Designing a nanobody against SdpR

How can a nanobody grip a surface that mixes charged side chains, glycines with only backbone to offer, and aromatic rings? That is the problem at this site on SdpR, a transcriptional repressor from Clostridia. All structures and outcomes here come from computation, not measurement.

Target sequence: MDLMQVIKALADETRIRMINILRGGDLCVCELETILNINQSNASRHLVKLTNADILKFYKVAKYVYYKINQDALSEFPFLKDIIEKETAKLKMCLADNERLAKYRNSGLSCDDLKVGKSCFK

Starting nanobody: QLQLVESGGGLVQAGGSLRLSCTASGSTGWAGWFRQGPGKEREFVASISGSGGSTYYADSVKGRFTISRDNAKNTLYLQMNSLKSEDTAVYYCAARGSGLSDSGKDHWGKGTRVTVSS

Here is the predicted structure of the unmutated complex.
Amino acid sequence: MDLMQVIKALADETRIRMINILRGGDLCVCELETILNINQSNASRHLVKLTNADILKFYKVAKYVYYKINQDALSEFPFLKDIIEKETAKLKMCLADNERLAKYRNSGLSCDDLKVGKSCFK
Amino acid sequence: QLQLVESGGGLVQAGGSLRLSCTASGSTGWAGWFRQGPGKEREFVASISGSGGSTYYADSVKGRFTISRDNAKNTLYLQMNSLKSEDTAVYYCAARGSGLSDSGKDHWGKGTRVTVSS
Repeated sequence: MDLMQVIKALADETRIRMINILRGGDLCVCELETILNINQSNASRHLVKLTNADILKFYKVAKYVYYKINQDALSEFPFLKDIIEKETAKLKMCLADNERLAKYRNSGLSCDDLKVGKSCFK
Repeated sequence: QLQLVESGGGLVQAGGSLRLSCTASGSTGWAGWFRQGPGKEREFVASISGSGGSTYYADSVKGRFTISRDNAKNTLYLQMNSLKSEDTAVYYCAARGSGLSDSGKDHWGKGTRVTVSS
């Protein structure tokens, strides 16, 4: 894992927002798009940059791709752990995303529901 | 399939404390507490990351409630201090199962009732 790659990957508002909501647990691509209110191409572009920097990992379960924080990255770069667990939660844009995440989880919806067009947002 | 069972609810006087527990049948990632008061919609209370390193609270409970977890016991806790009558609700735990077999579904307990009397 390369420090400069990590620093460059963190230098983007959308990627910081992704890291912030993934802090609490794995999310499928549909959930990331829905909570952050971004489209598929925007999400895909940023997710590729985060996975190439080894900040995120992904896996497939049935028809869904899930993303997770790479815990090895947090162990190798303690400053990355501080950013993800402490500093992102202080940012105004991330506070708003946390409110949307809480609303989404309270809705009881899941990746299956989002795939068929259900939503808890306007 | 992941099962969640809440316990620790009961009747308590205002200003008192209760500790809720939620035992999962297996490992979980994200977990949280929600509540539904009489005549109200269910609302978010608190959440915690799978590792336990990150927590988030609704403004109405911040400073009074503490969420925690013991992953060795697959148990989630909610310590509720300085209870108020408006905290009266059925409290539900919810969690996402961890690992590749969990289709991305969140699981919910049946709830435990908390009544705060004046």

Numbering is sequential along each chain and follows no antibody scheme. At the start, binder Arg96 forms a salt bridge with target Glu31 and a hydrogen bond to the backbone of target Asp26. Binder Trp30, Ser49 and Ser54 lie around the target's Arg23 and Gly24, while binder Phe34, Arg42, Phe44 and Tyr56 meet a target helix.

Variant 1. Arg96Asn with Lys105Gln: good idea or bad idea for binding? Prediction: Bad idea; binding drops sharply. No reliable bound arrangement emerges. Short, neutral asparagine cannot replace binder Arg96's salt bridge to target Glu31. That probably matters more than binder Lys105, which only grazes the target, but the changes are not tested apart.

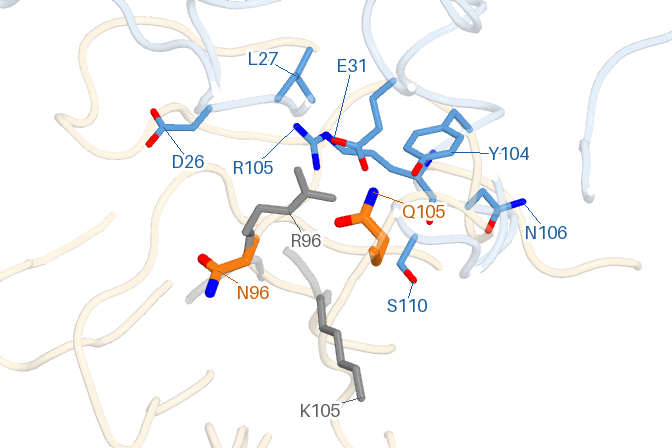
Arg96Asn and Lys105Gln on the earlier pose near target Asp26, Glu31 and Ser110, with old side chains gray, new ones orange and target residues blue. In every panel, a dashed line is a polar contact in that particular model; the text follows the consensus of the predictions, so the two can differ.

Variant 2. How would you describe the impact of Ser49Glu with Lys105Ser? Prediction: Strongly negative, most likely. Binder Ser49 rests against target Gly24, where a long, charged glutamate may not fit. The variant cannot be placed with confidence, and losing the lysine may contribute.

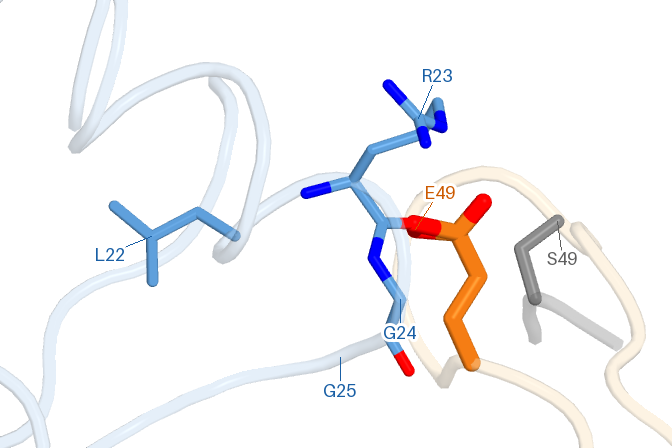
Ser49Glu near target Arg23, Gly24 and Gly25.

Variant 3. Is Trp30Tyr better, worse or the same as the best design so far? Prediction: Far worse. Binder Trp30 lies against target Gly24 and Arg105, whereas tyrosine yields no dependable complex. Tryptophan's larger ring system plausibly covers this surface better.

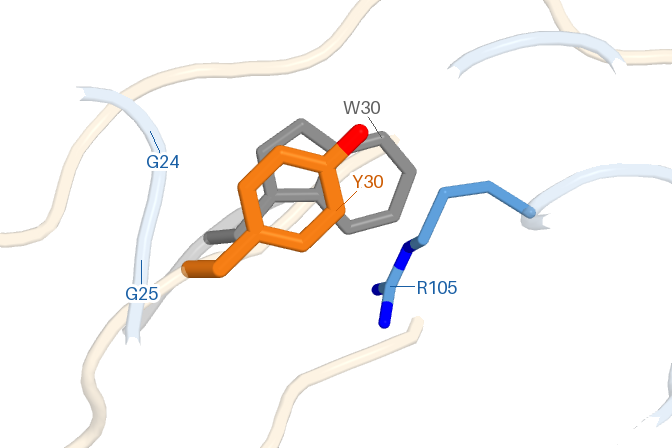
Trp30Tyr near target Gly24, Gly25 and Arg105.

Variant 4. Is Ser49Arg a good idea for binding? Prediction: No; binding falls steeply. The nanobody no longer has a clear position on the target. This lone change suggests that the spot beside target Gly24 suits a compact serine better than a bulky, positive side chain.

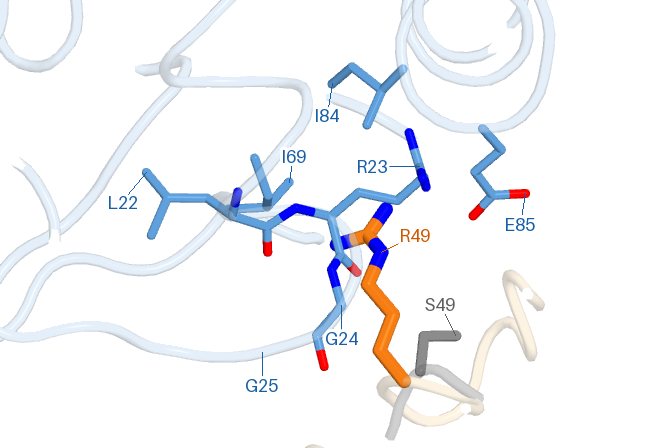
Ser49Arg on the earlier pose, near target Arg23, Gly24 and Glu85.

Variant 5. What impact does Arg96Tyr have? Prediction: Very negative, most likely. Tyrosine offers bulk but no positive charge for target Glu31, and no convincing complex forms. Losing the arginine's salt bridge and its bond to the target Asp26 backbone is a likely cause.

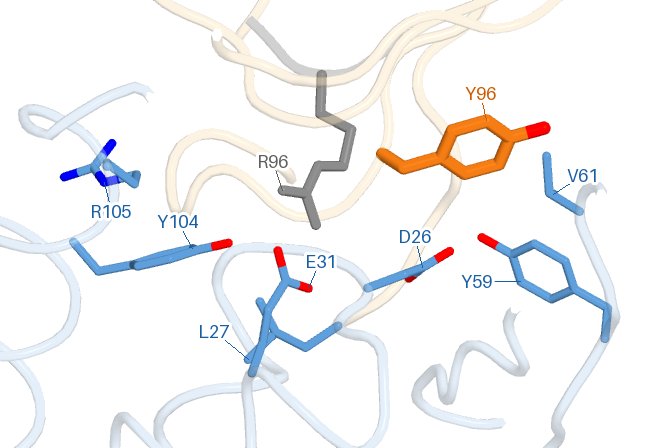
Arg96Tyr near target Asp26, Glu31 and Tyr59.

Variant 6. Is Asp102Gly better, worse or the same? Prediction: Better. Binder Asp102 has no lasting contact, and glycine just brushes target Val61, so contacts explain little. Removing the charge or freeing the backbone may help the loop settle. This becomes the best design so far.

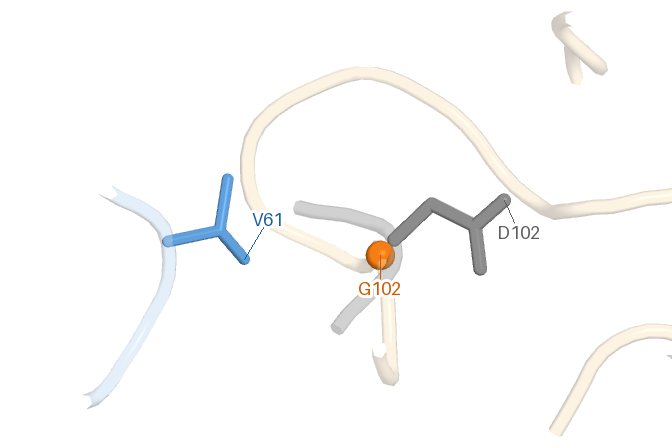
Asp102Gly near target Val61.

Variant 7. Leu100Ala: good idea or bad idea? Prediction: Bad idea; binding drops a long way. Neither leucine nor alanine holds a steady contact with the target here, so the contacts do not explain the loss. The change is set aside.

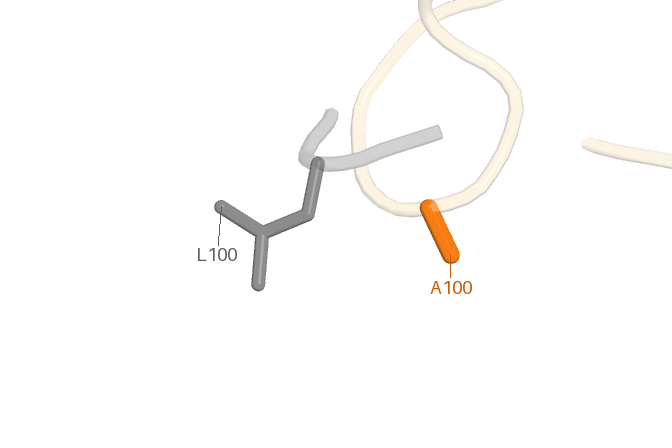
Leu100Ala, with the old binder laid onto the new pose and no target residue close enough to draw.

Variant 8. How does Gly99Arg with Leu100Ala affect binding? Prediction: Positively, most likely. Where binder Gly99 only skims target Val61, arginine packs against target Tyr59. Binder Ala100 now makes a backbone hydrogen bond to that tyrosine and rests on target Tyr66. Since Leu100Ala alone fares badly, the arginine appears to make the difference, perhaps by anchoring the loop on the aromatic ring. Both changes are kept.

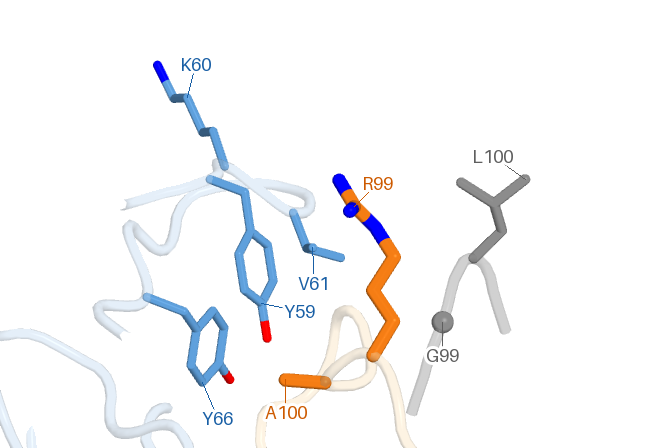
Gly99Arg and Leu100Ala near target Tyr59, Val61 and Tyr66, with the old binder laid onto the new pose.

Variant 9. How does Ser49Tyr with Gly104Thr compare with the best design so far? Prediction: Far worse. Binder Tyr49 spreads over target Arg23 to Gly25 and hydrogen-bonds to Asp26, while binder Thr104 engages target Val61 and Tyr66. But the nanobody shifts: its Ala100 loses both target tyrosines, and its Arg96 nears the like-charged target Arg105. These costs seem to outweigh the added contacts.

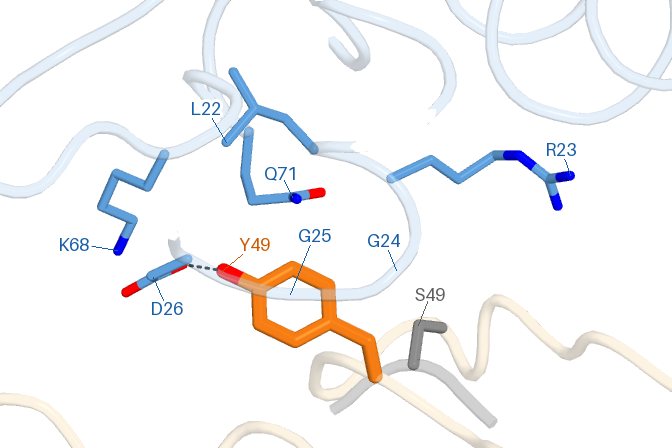
Ser49Tyr near target Arg23, Gly24, Gly25 and Asp26.

Variant 10. Is Arg99Gly with Gly102Ser a good idea? Prediction: No; binding weakens greatly. Neither new residue holds on to the target. The arginine's packing on target Tyr59 disappears, as do binder Ala100's contacts and binder Lys105's packing on target Ser110. This fits an anchoring role for Arg99, though the serine may share the blame.

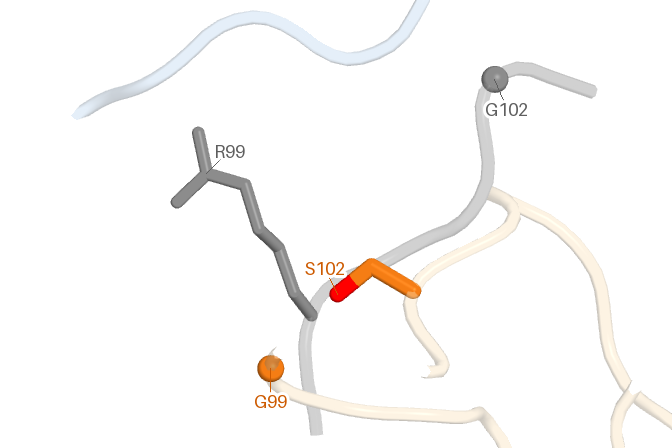
Arg99Gly and Gly102Ser, with the old binder laid onto the new pose and no target residue close enough to draw.

Variant 11. How would you describe the impact of Trp30Tyr with Gly102Thr? Prediction: Strongly negative, most likely. Binder Tyr30 still meets target Arg105 and adds a backbone hydrogen bond with target Gly24, while threonine, like glycine, only grazes the target. However, binder Ser49 leaves Gly24 and binder Arg96 approaches Arg105. Repulsion there may offset a new salt bridge between binder Asp106 and that same target arginine.

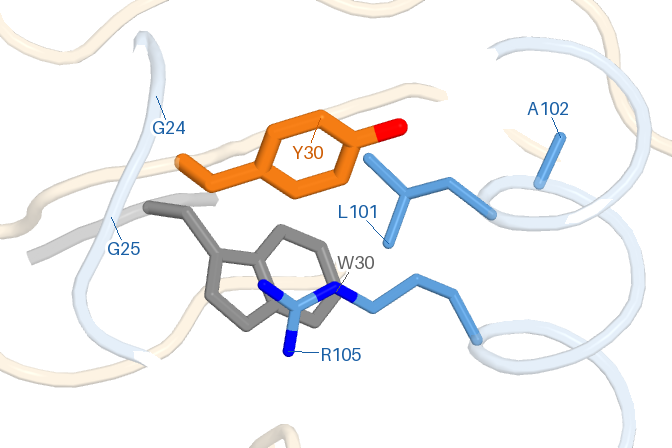
Trp30Tyr near target Gly24, Leu101 and Arg105.

Variant 12. Is Ser54Gly better, worse or the same? Prediction: Much worse. Binder Ser54 packs against target Arg23, whereas glycine makes only glancing contact with target Arg23 and Glu85. Even a small side chain seems useful here, and glycine may also loosen the loop.

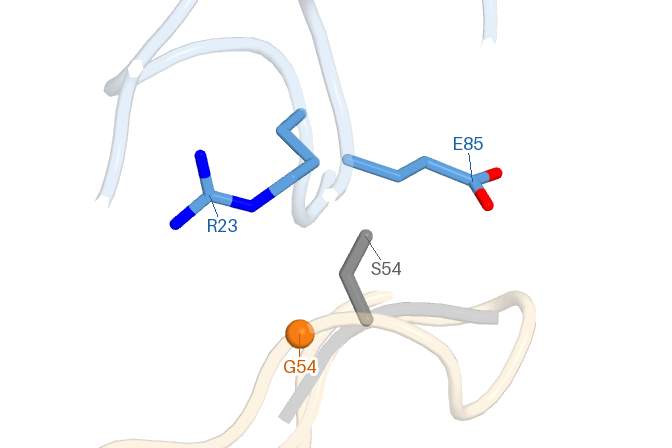
Ser54Gly near target Arg23 and Glu85.

Variant 13. Ala100Pro with Gly102Asp: good idea or bad idea? Prediction: Bad idea; affinity falls sharply. Binder residue 100 loses its backbone hydrogen bond to target Tyr59 and its packing on target Tyr66, perhaps because proline restricts the backbone and lacks an amide hydrogen. Binder Asp102 finds no steady partner and undoes an earlier gain, so both changes could hurt.

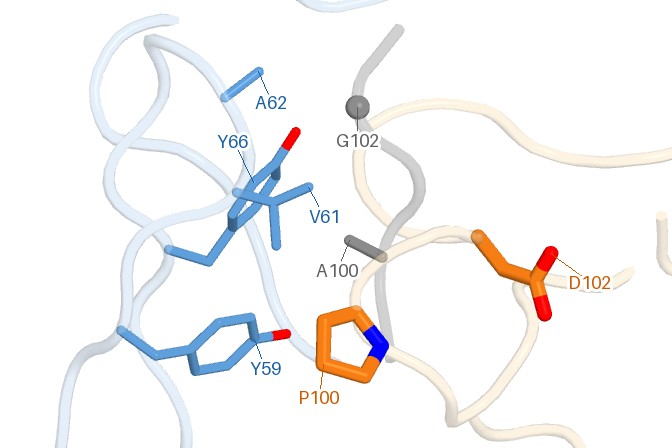
Ala100Pro and Gly102Asp near target Tyr59, Val61 and Tyr66.

Variant 14. What effect does Ser49Asp with Arg99Lys have? Prediction: A very negative one, most likely. No trustworthy complex emerges. Aspartate brings a charge beside target Gly24, while lysine lacks the flat end group that may suit arginine to target Tyr59. Either could be responsible.

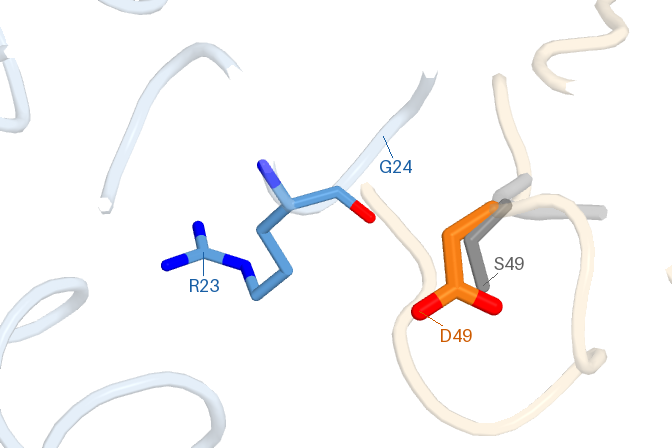
Ser49Asp near target Arg23 and Gly24.

Variant 15. Is Gly29Asn with Ser54Tyr better, worse or the same as the best design so far? Prediction: Better. Binder Gly29 has no steady partner, but asparagine packs against target Asp26 and hydrogen-bonds to its backbone and side chain. Binder Tyr54 keeps the packing on target Arg23 and adds a hydrogen bond. Together they apparently outweigh the loss of binder Ala100's bond to target Tyr59, though neither can be credited alone. Both are carried forward.

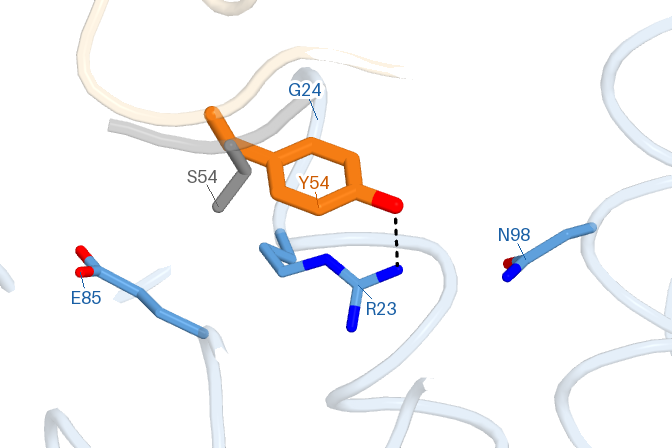
Ser54Tyr near target Arg23, Glu85 and Asn98.

Variant 16. Is Trp30Asp with Ser49Leu a good idea? Prediction: No; binding drops steeply. Aspartate might seem a natural partner for target Arg105, yet the nanobody finds no reliable placement. Losing the broad ring, crowding target Gly24 with leucine, or both could explain this.

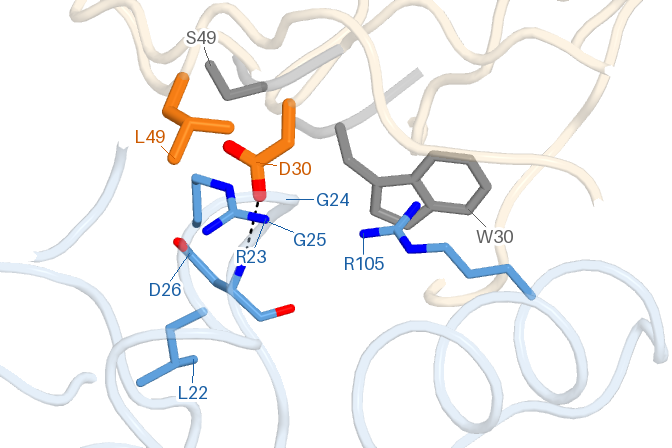
Trp30Asp and Ser49Leu near target Gly24, Asp26 and Arg105.

Variant 17. What is the impact of Trp30Tyr with Tyr54Ser? Prediction: Strongly negative, most likely. Binder Ser54 retains both packing and a hydrogen bond with target Arg23, and binder Tyr30 bonds to target Gly24 through the backbone. But binder Asn29 loses much of its hold on target Asp26, binder Ser49 leaves Gly24, and binder Arg96 nears target Arg105. The resemblance to variant 11 points toward Trp30Tyr as the cause.

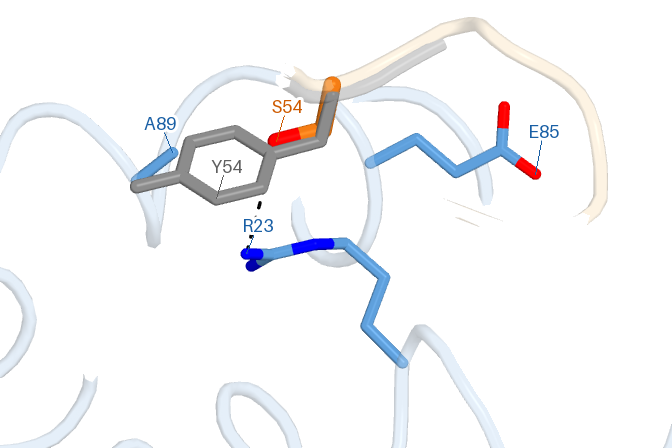
Tyr54Ser near target Arg23 and Glu85, with the old binder laid onto the new pose.

Which design is best overall? Variant 15, which carries Gly29Asn, Ser54Tyr, Gly99Arg, Leu100Ala and Asp102Gly. It is predicted to bind far better than the start, with a confidently modelled interface.

Final nanobody: QLQLVESGGGLVQAGGSLRLSCTASGSTNWAGWFRQGPGKEREFVASISGSGGYTYYADSVKGRFTISRDNAKNTLYLQMNSLKSEDTAVYYCAARGSRASGSGKDHWGKGTRVTVSS

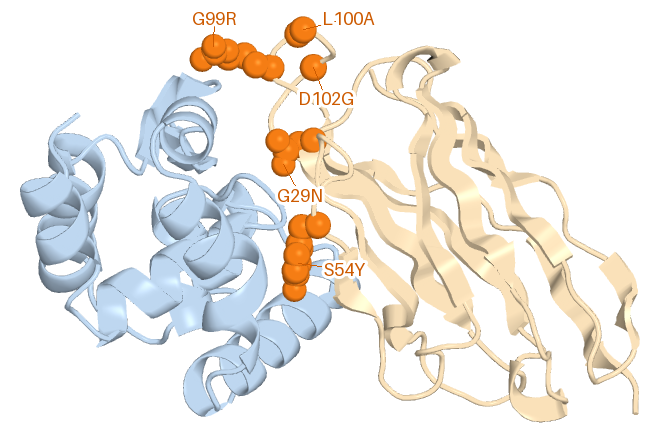
The final complex, with the target pale blue, the binder pale orange and side chains that differ from the start as orange spheres.

What does this target want from a binder? The predictions favor arginine at binder position 96 for target Glu31 and Asp26, tryptophan at 30 against target Arg105, and a small serine at 49 beside target Gly24. They also favor a pair of hydrogen-bonding side chains, Asn29 and Tyr54, facing target Asp26 and Arg23. In the binder's long loop, they favor Arg99 against target Tyr59, accompanied by Ala100 and Gly102. Binder Phe34, Arg42, Phe44, Tyr56 and Trp108 meet the target helix from Asn98 to Asn106, though no variant tests them.

The predictions argue against replacing binder Trp30 or Arg96, putting bulk or charge at 49, or stripping the side chain from 54. Less certainly, they disfavor proline at 100 and arrangements that bring binder Arg96 close to target Arg105. New contacts appear to help when the main existing ones stay in place.